# Designing a nanobody against a Bacteroidales DUF86 protein

The nanobody covers a largely helical surface of its target, a DUF86 domain-containing protein from Bacteroidales. Hydrophobic side chains lie there among acidic and basic ones, next to a short loop.

Target sequence: MKDDRPYIDHILQAITKIRKYTENLTREEFENDELIQDAVIRNIEIIGEATKNLSKEFRKIHSNVPWRAMSGMRDKLIHDYVGIDFDVVWETIKEDMPILEDALKDL

Starting nanobody: QVQLVESGGGLVQPGGSLRLSCAASGFTINTYIMGWYRQAPGKQRELVARFRPRGNNYYADSVKGRFTISGDNAKNTVYLQMNSLKPEDTAVYYCNAATAASEYSLRLKQYWGQGTQVTVSS

The predicted pose of the binder on its target:
Amino acid sequence: MKDDRPYIDHILQAITKIRKYTENLTREEFENDELIQDAVIRNIEIIGEATKNLSKEFRKIHSNVPWRAMSGMRDKLIHDYVGIDFDVVWETIKEDMPILEDALKDL
Amino acid sequence: QVQLVESGGGLVQPGGSLRLSCAASGFTINTYIMGWYRQAPGKQRELVARFRPRGNNYYADSVKGRFTISGDNAKNTVYLQMNSLKPEDTAVYYCNAATAASEYSLRLKQYWGQGTQVTVSS
């Protein structure tokens, strides 16, 4: 039987890392720091991959969480002919990730 | 069209109780991330409680044991029962719902009610 807890822990750890990496930055500093950008993108990919590994039963129990959008985060970042919109990434980090973290904490 | 309508605020003495309601339309309450926030004058808006379909709800440390969030699927309404109210709980309380903005966006779309005033004063 598949245990979903490790994947939830991976998602939360990735969110924590992203928030830690950017907590003392301005938007301008983030947009000019390729090392931090790469680290953030890597952790967004981890969120997407861990989400894809969650069982259908777990997703049904927690139907208020937008699992499909979370699994698609990685795919949206690697859309080769559009590129990465770091303004959108910044907004996701500051406005959306706290909401997701709170929704997932202590599940 | 998504709408959230809060009600139940008012003036209450310390130690009193209030029940806030958030009536939702345009979606089913167990399909969005829903919660209550509050904003005191001159302060940032803060999360108070998060509703979870399984019932293991999240609470800010400042309200744990005093506030209870719940949902009524038949009325499509989320409630915040506030007991043992303190002057520090005085704020405008906002209902919030969040969901994916689209399959093509990294963003969540958030919806806010207009807020309901809670005042705790002797």

All structures and outcomes here are computed predictions, judged at the interface rather than measured. Numbering is sequential along each chain and follows no antibody scheme. Each candidate mutates the nanobody and is compared with the best design so far, initially the starting one.

## L108P

Problem: Leu108 in CDR3 rests against target Asp96, Ile99 and Leu100, and its backbone hydrogen-bonds to Asp96. What does proline do here?

Solution: The predicted effect is strongly negative, and the model cannot place the binder reliably. Proline lacks a backbone NH and leucine's reach, so it probably sacrifices both the hydrogen bond and the hydrophobic fit.

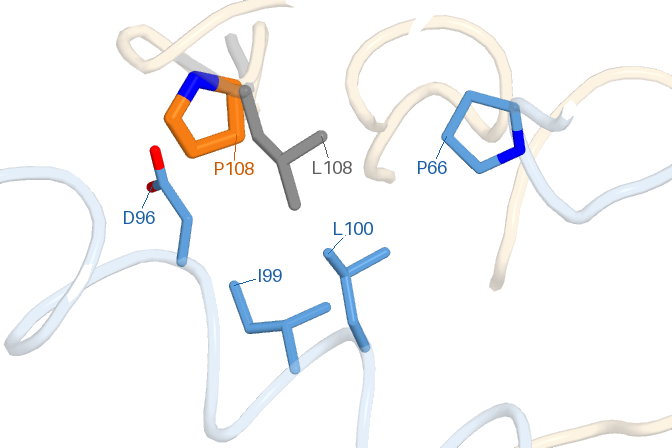
L108P overlaid on the earlier pose near target Pro66, Asp96, Ile99 and Leu100, with the old side chain gray, the new one orange and target residues blue. Each close-up shows one of several predicted models, with close polar atoms joined by dashes; some don't hold up in repeat predictions, and the text doesn't count them.

## T31N/A98V

Problem: Thr31 in CDR1 grazes target Ser63 and Asn64, while Ala98 in CDR3 contacts target Ile99. How do asparagine and valine fare?

Solution: Predicted binding is improved, and both mutations are carried forward. Asn31 hydrogen-bonds to target Ser63, and Val98 offers Ile99 more hydrophobic surface. Either could account for the gain.

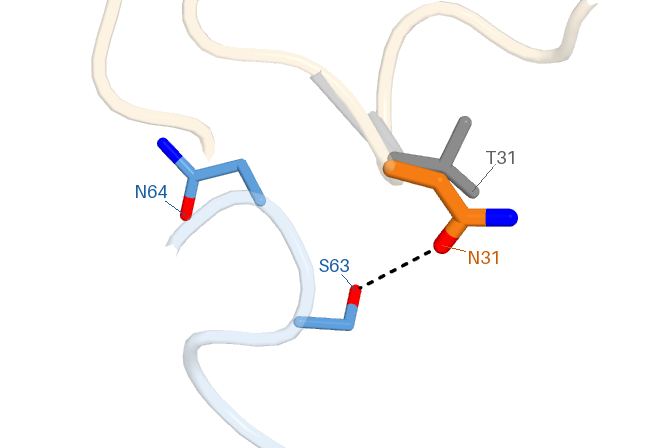
T31N beside target Ser63 and Asn64.

## Y58L

Problem: Tyr58 in CDR2 has no consistent contact with the target. Does leucine change anything?

Solution: This candidate is expected to be a stronger binder and becomes the best design so far. Leu58 lies against target Asp102 and Lys105, perhaps fitting their side-chain carbons better than the rigid ring can.

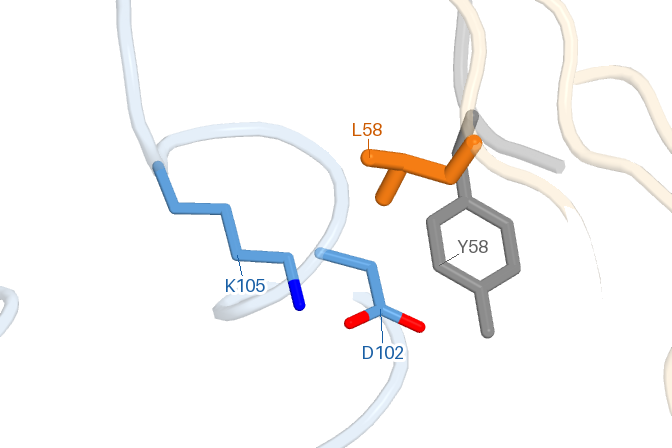
Y58L beside target Asp102 and Lys105.

## N31I/R52I/E103W/L106E

Problem: Asn31 hydrogen-bonds to target Ser63, and Arg52 in CDR2 to the backbone of target Asp102 and Lys105. In CDR3, Glu103 brushes target Lys76, while Leu106 nestles among target Met73, Leu77, Val88 and Thr92. What if all four change?

Solution: Predicted binding is greatly reduced, with no dependable arrangement of the complex. Putting glutamate into a hydrophobic patch is a plausible cause, although the other mutations may contribute.

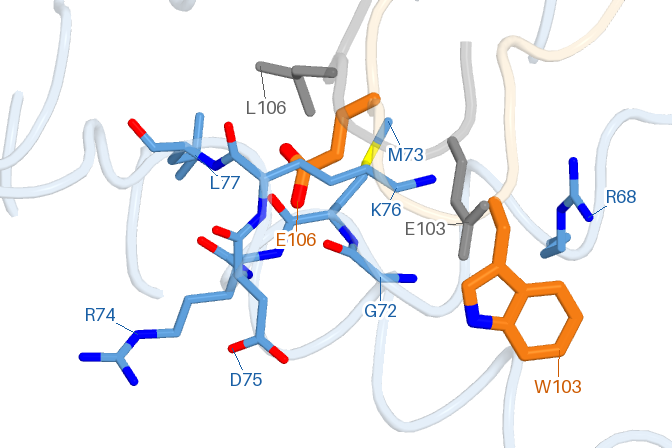
E103W and L106E overlaid on the earlier pose near target Arg68, Met73, Lys76 and Leu77.

## N31G/I33A/L58M/A100D

Problem: Asn31 bonds to target Ser63, Ile33 in CDR1 meets target Ile99 and Ala103, and Leu58 meets target Asp102 and Lys105. Ala100 in CDR3 skims target Pro66 and Ala69. What follows from replacing them together?

Solution: A much weaker binder is expected, and its position is uncertain. Glycine and alanine remove interacting atoms, while aspartate brings charge to a nonpolar spot. Their effects cannot be separated.

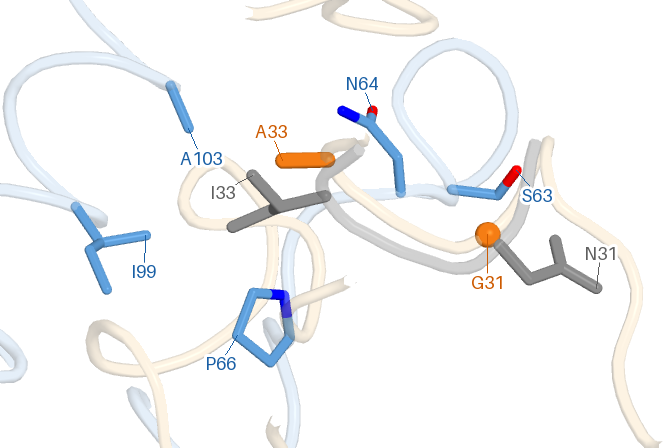
I33A and N31G overlaid on the earlier pose near target Ser63, Asn64, Ile99 and Ala103.

## Y32T/A100W

Problem: Tyr32 in CDR1 lightly contacts target Asn64, as Ala100 does target Pro66 and Ala69. What happens when the first shrinks and the second grows?

Solution: The predicted effect is strongly negative, leaving no trustworthy binding mode. Tryptophan may be too bulky here, or Tyr32 may help shape its loop.

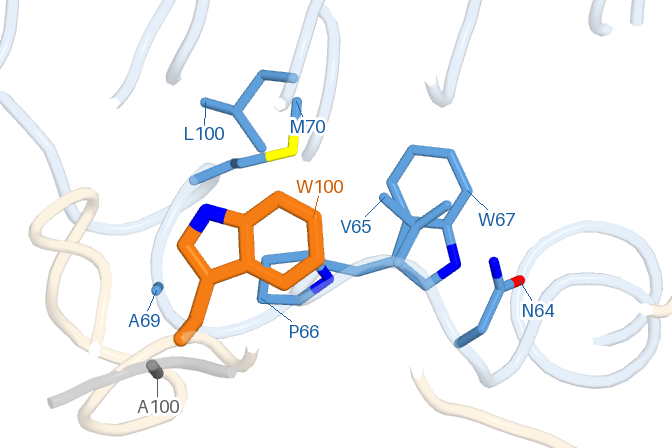
A100W overlaid on the earlier pose near target Pro66, Trp67, Ala69 and Met70.

## N30S/V98A

Problem: Asn30 in CDR1 hydrogen-bonds through its backbone to target Ser63 and Asn64, and Val98 touches target Ile99. How do smaller side chains compare?

Solution: Predicted binding is reduced. Ser30 keeps the backbone bonds and Ala98 still reaches Ile99, but binder Leu106 and Leu108 lose touch with target Leu77 and Pro66, respectively. A looser fit at position 98 is a possible, unisolated cause.

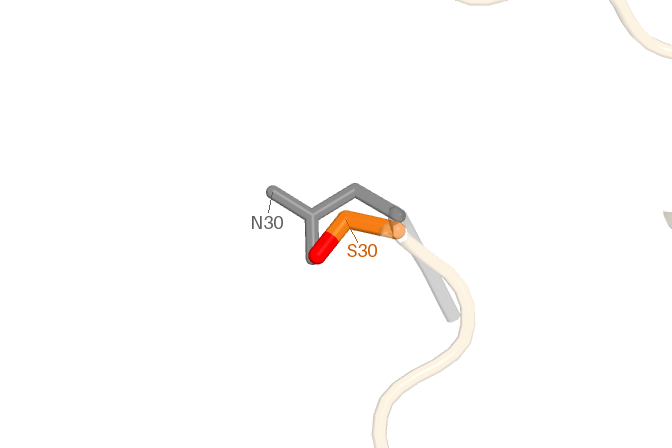
Close-up of N30S, with no target residue near enough to be drawn.

## L108R

Problem: Leu108 sits against target Pro66, Asp96 and Leu100, with a backbone hydrogen bond to Asp96. How does arginine suit this setting?

Solution: This candidate is expected to be a far weaker binder, and its placement is unreliable. Despite the nearby aspartate, the site probably needs a hydrophobic side chain more than a positive charge.

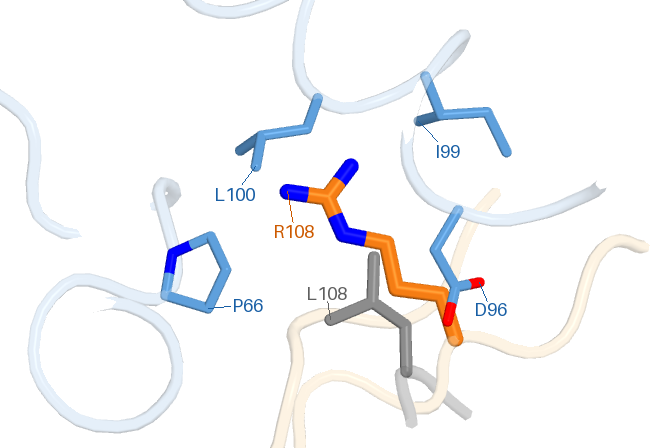
L108R near target Pro66, Asp96, Ile99 and Leu100.

## R52L/S105Y

Problem: Arg52 hydrogen-bonds to the backbone of target Asp102 and Lys105 and touches target Ala103. Ser105 in CDR3 only grazes target Lys76. What do leucine and tyrosine bring?

Solution: The predicted effect is negative. Leu52 retains Ala103 without the hydrogen bonds, Tyr105 leans on Lys76, and binder Gln110 leaves target Ile99. This pair alone cannot show which mutation is costly.

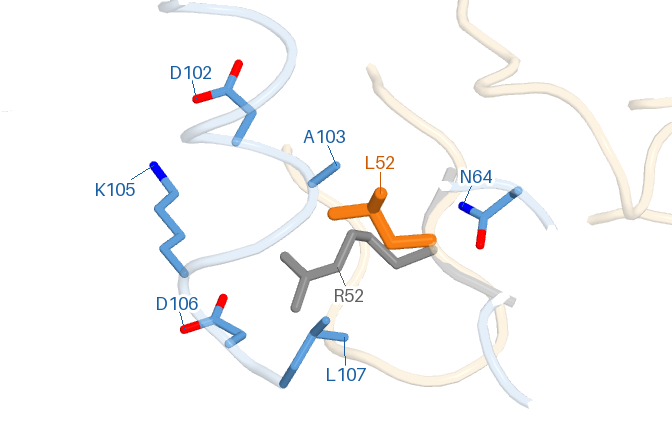
R52L near target Asp102, Ala103 and Lys105.

## L106F

Problem: Leu106 occupies the patch formed by target Met73, Leu77, Val88 and Thr92. What does an aromatic ring do there?

Solution: Predicted binding is essentially unchanged, so leucine stays for now. Phe106 trades target Leu77 for Lys76 and keeps the other partners, suggesting that the patch accepts either hydrophobic shape.

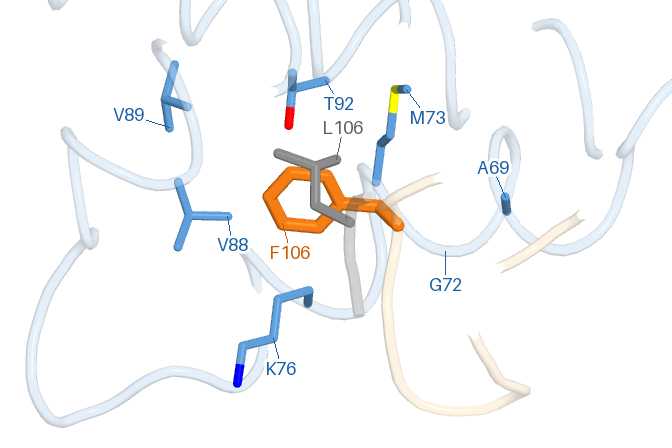
L106F among target Met73, Lys76, Val88 and Thr92.

## R52L

Problem: Arg52 still bonds to the backbone of target Asp102 and Lys105 and contacts Ala103. What does leucine do on its own?

Solution: The predicted effect is about neutral, and the mutation is not adopted here. Leu52 keeps only Ala103, while binder Arg50 and Ala100 gain contact with target Ile99 and Ala69, respectively. The hydrogen bonds seem dispensable, which points to S105Y as the liability in R52L/S105Y.

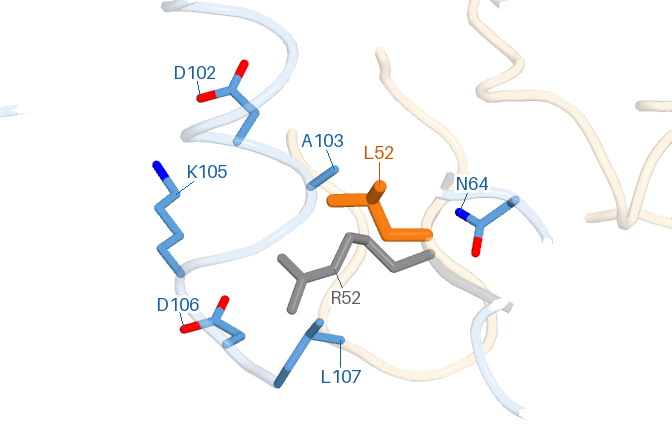
R52L alone, near target Asp102, Ala103 and Lys105.

## N30S/R52L/L58K/L106F

Problem: Asn30 bonds to target Ser63 and Asn64, Arg52 and Leu58 both engage target Asp102 and Lys105, and Leu106 fills the patch around target Met73. How does this combination fare?

Solution: A stronger binder is expected, and all four mutations enter the best design so far. Ser30 preserves the backbone bonds, Leu52 contacts target Asp102 and Ala103, and Phe106 reaches both target Lys76 and Leu77. Lys58 forms a salt bridge with Asp102, despite lying near the like-charged target Lys105. Binder Asn56 also gains a hydrogen bond to target Asp106. The salt bridge may help, but L58K is never tested alone.

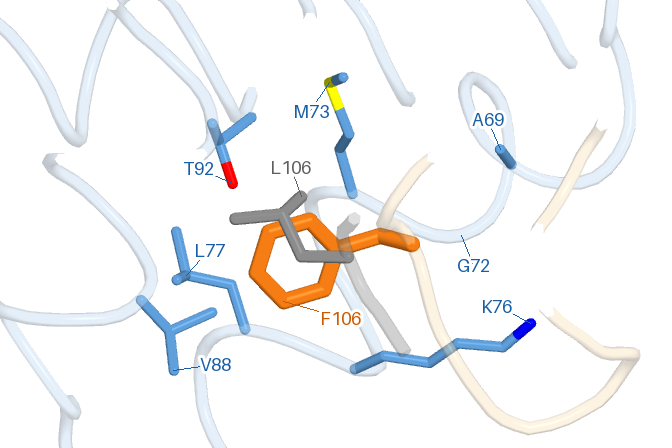
L106F among target Met73, Lys76, Leu77, Val88 and Thr92.

## S105G/F106Y

Problem: Ser105 brushes target Ala69 and Lys76, while Phe106 spans target Met73, Lys76, Leu77, Val88 and Thr92. What comes of glycine and tyrosine?

Solution: Predicted binding is about the same, and neither mutation is kept. Gly105 stays marginal, Tyr106 exchanges target Thr92 for Gly72, and binder Glu103 loses its backbone bond to target Lys76. The retained ring probably preserves most of the hydrophobic fit.

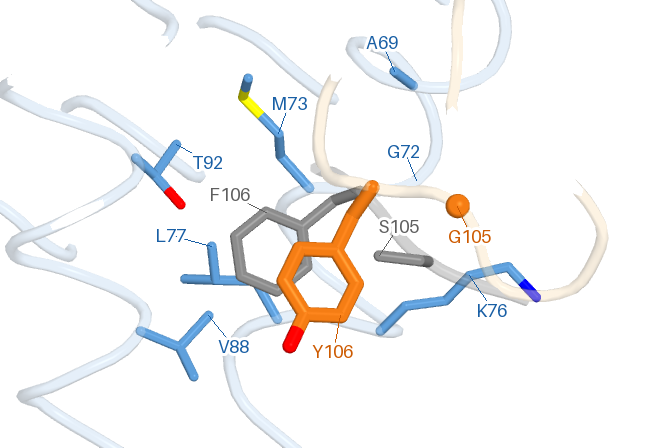
F106Y and S105G near target Gly72, Met73, Lys76, Leu77 and Val88.

## R107H

Problem: Arg107 in CDR3 forms salt bridges with target Glu91, Glu95 and Asp96, hydrogen-bonds to Thr92 and touches Val88. How does histidine compare?

Solution: This candidate is expected to be a weaker binder. His107 makes only glancing contact with target Thr92 and Asp96. Shorter and mostly uncharged, it apparently cannot serve this acidic cluster.

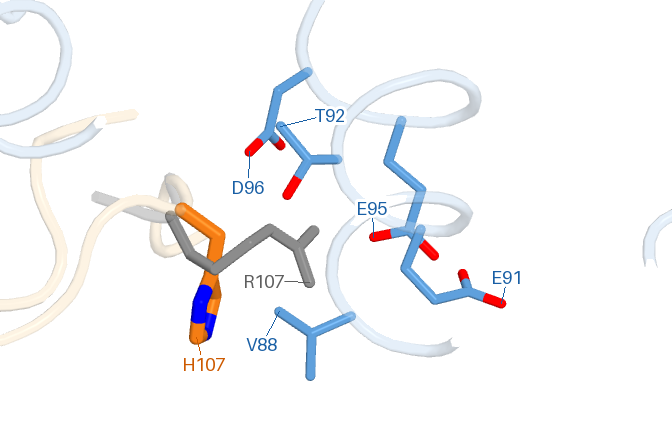
R107H near target Val88, Glu91, Thr92, Glu95 and Asp96.

## V98F/A100G

Problem: Val98 rests on target Ile99, and Ala100 on target Ala69. What results from enlarging one and trimming the other?

Solution: Predicted binding is sharply reduced. Phe98 extends to target Asp96 and Leu100, while Gly100 hardly reaches Ala69. Binder Ser30 and Arg107 lose hydrogen bonds to target Ser63 and Thr92, respectively. The ring may wedge the interface apart, though glycine could also loosen the loop.

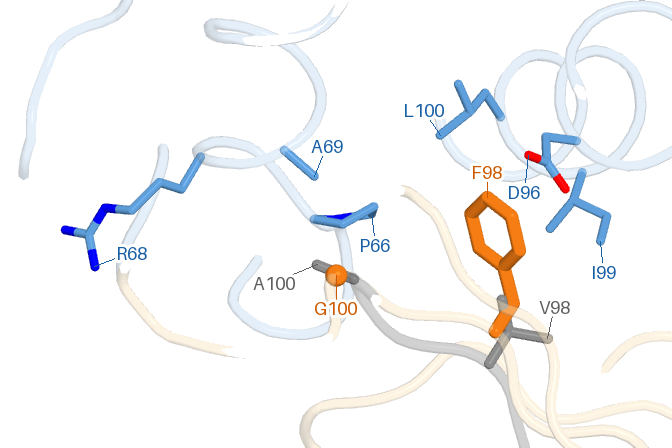
V98F and A100G near target Pro66, Ala69, Asp96, Ile99 and Leu100.

## V98L

Problem: Val98 contacts target Ile99. What difference does leucine's extra carbon make?

Solution: The predicted effect is strongly negative. Leu98 still meets Ile99, and binder Arg107 loses its hydrogen bond to target Thr92. These contacts hardly explain so large a drop, but the position may have little room beyond valine.

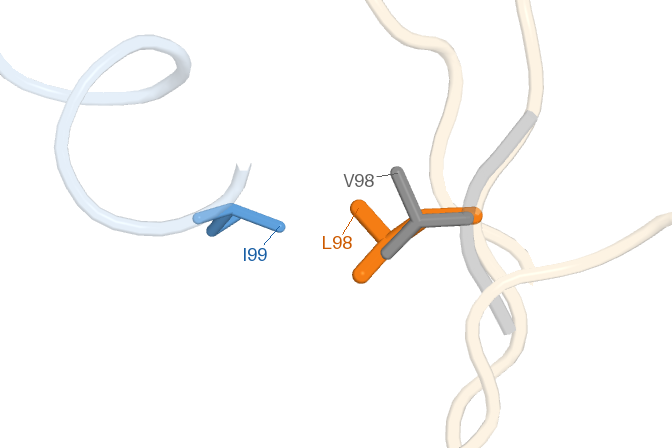
V98L beside target Ile99.

## R50I/F106G

Problem: Arg50 in CDR2 touches target Ile99 and forms a salt bridge with target Asp102. Phe106 covers the patch around target Met73. What do isoleucine and glycine do?

Solution: Predicted binding is reduced. Ile50 touches Asp102 without a salt bridge, and Gly106 leaves the patch nearly bare. Either loss could be responsible.

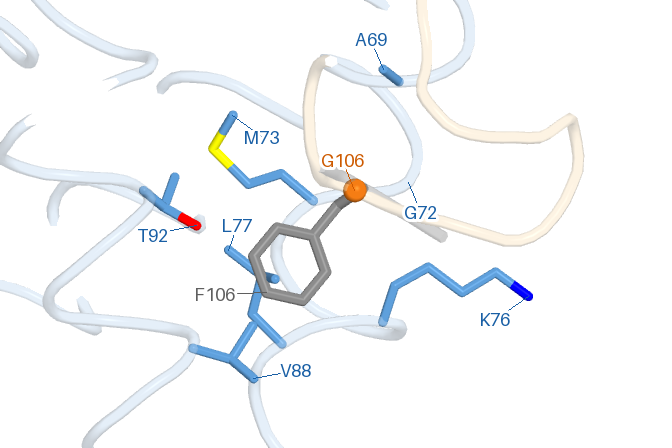
F106G near target Met73, Lys76, Leu77, Val88 and Thr92.

## What this target wants from a binder

The best design overall comes from the N30S/R52L/L58K/L106F candidate and differs from the start by N30S/T31N/R52L/Y58K/A98V/L106F. It is expected to be a much stronger binder than the starting nanobody, and its interface is modelled with confidence.

Final nanobody: QVQLVESGGGLVQPGGSLRLSCAASGFTISNYIMGWYRQAPGKQRELVARFLPRGNNKYADSVKGRFTISGDNAKNTVYLQMNSLKPEDTAVYYCNAVTAASEYSFRLKQYWGQGTQVTVSS

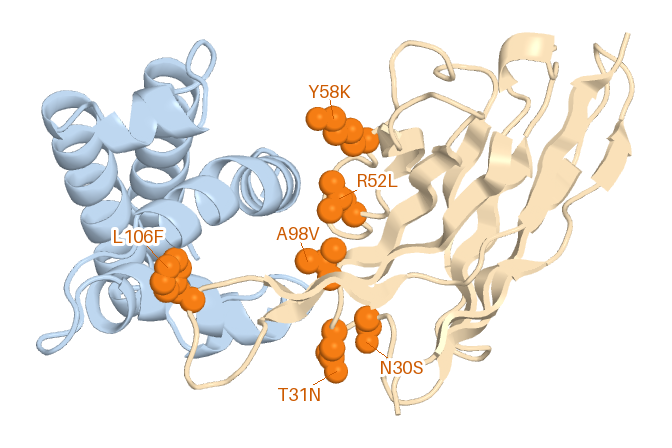
The whole final complex, with the target pale blue, the binder pale orange and side chains that differ from the start as orange spheres.

In the binder's CDR3, the predictions favor Leu108 against target Pro66, Ile99 and Leu100, with its backbone free to bond to Asp96. They favor Arg107 facing target Glu91, Glu95 and Asp96, and leucine or an aromatic ring at position 106, over target Met73, Leu77 and Val88. Compact side chains suit binder positions 98 and 100, with valine and alanine preferred.

Evidence elsewhere comes mostly from combined mutations. The favored design surrounds target Asp102 with Arg50 and Lys58, sets Ile33 against target Ile99, and hydrogen-bonds to the target's Ser63 and Asn64 loop through Asn31 and the backbone of residue 30. Binder position 52 accepts arginine or leucine.

The predictions argue against proline or arginine at binder position 108, histidine at 107, and leucine at 98. Phenylalanine at 98, tyrosine at 105, glutamate or glycine at 106, and replacements for Ala100 are also suspect, though none is tested alone.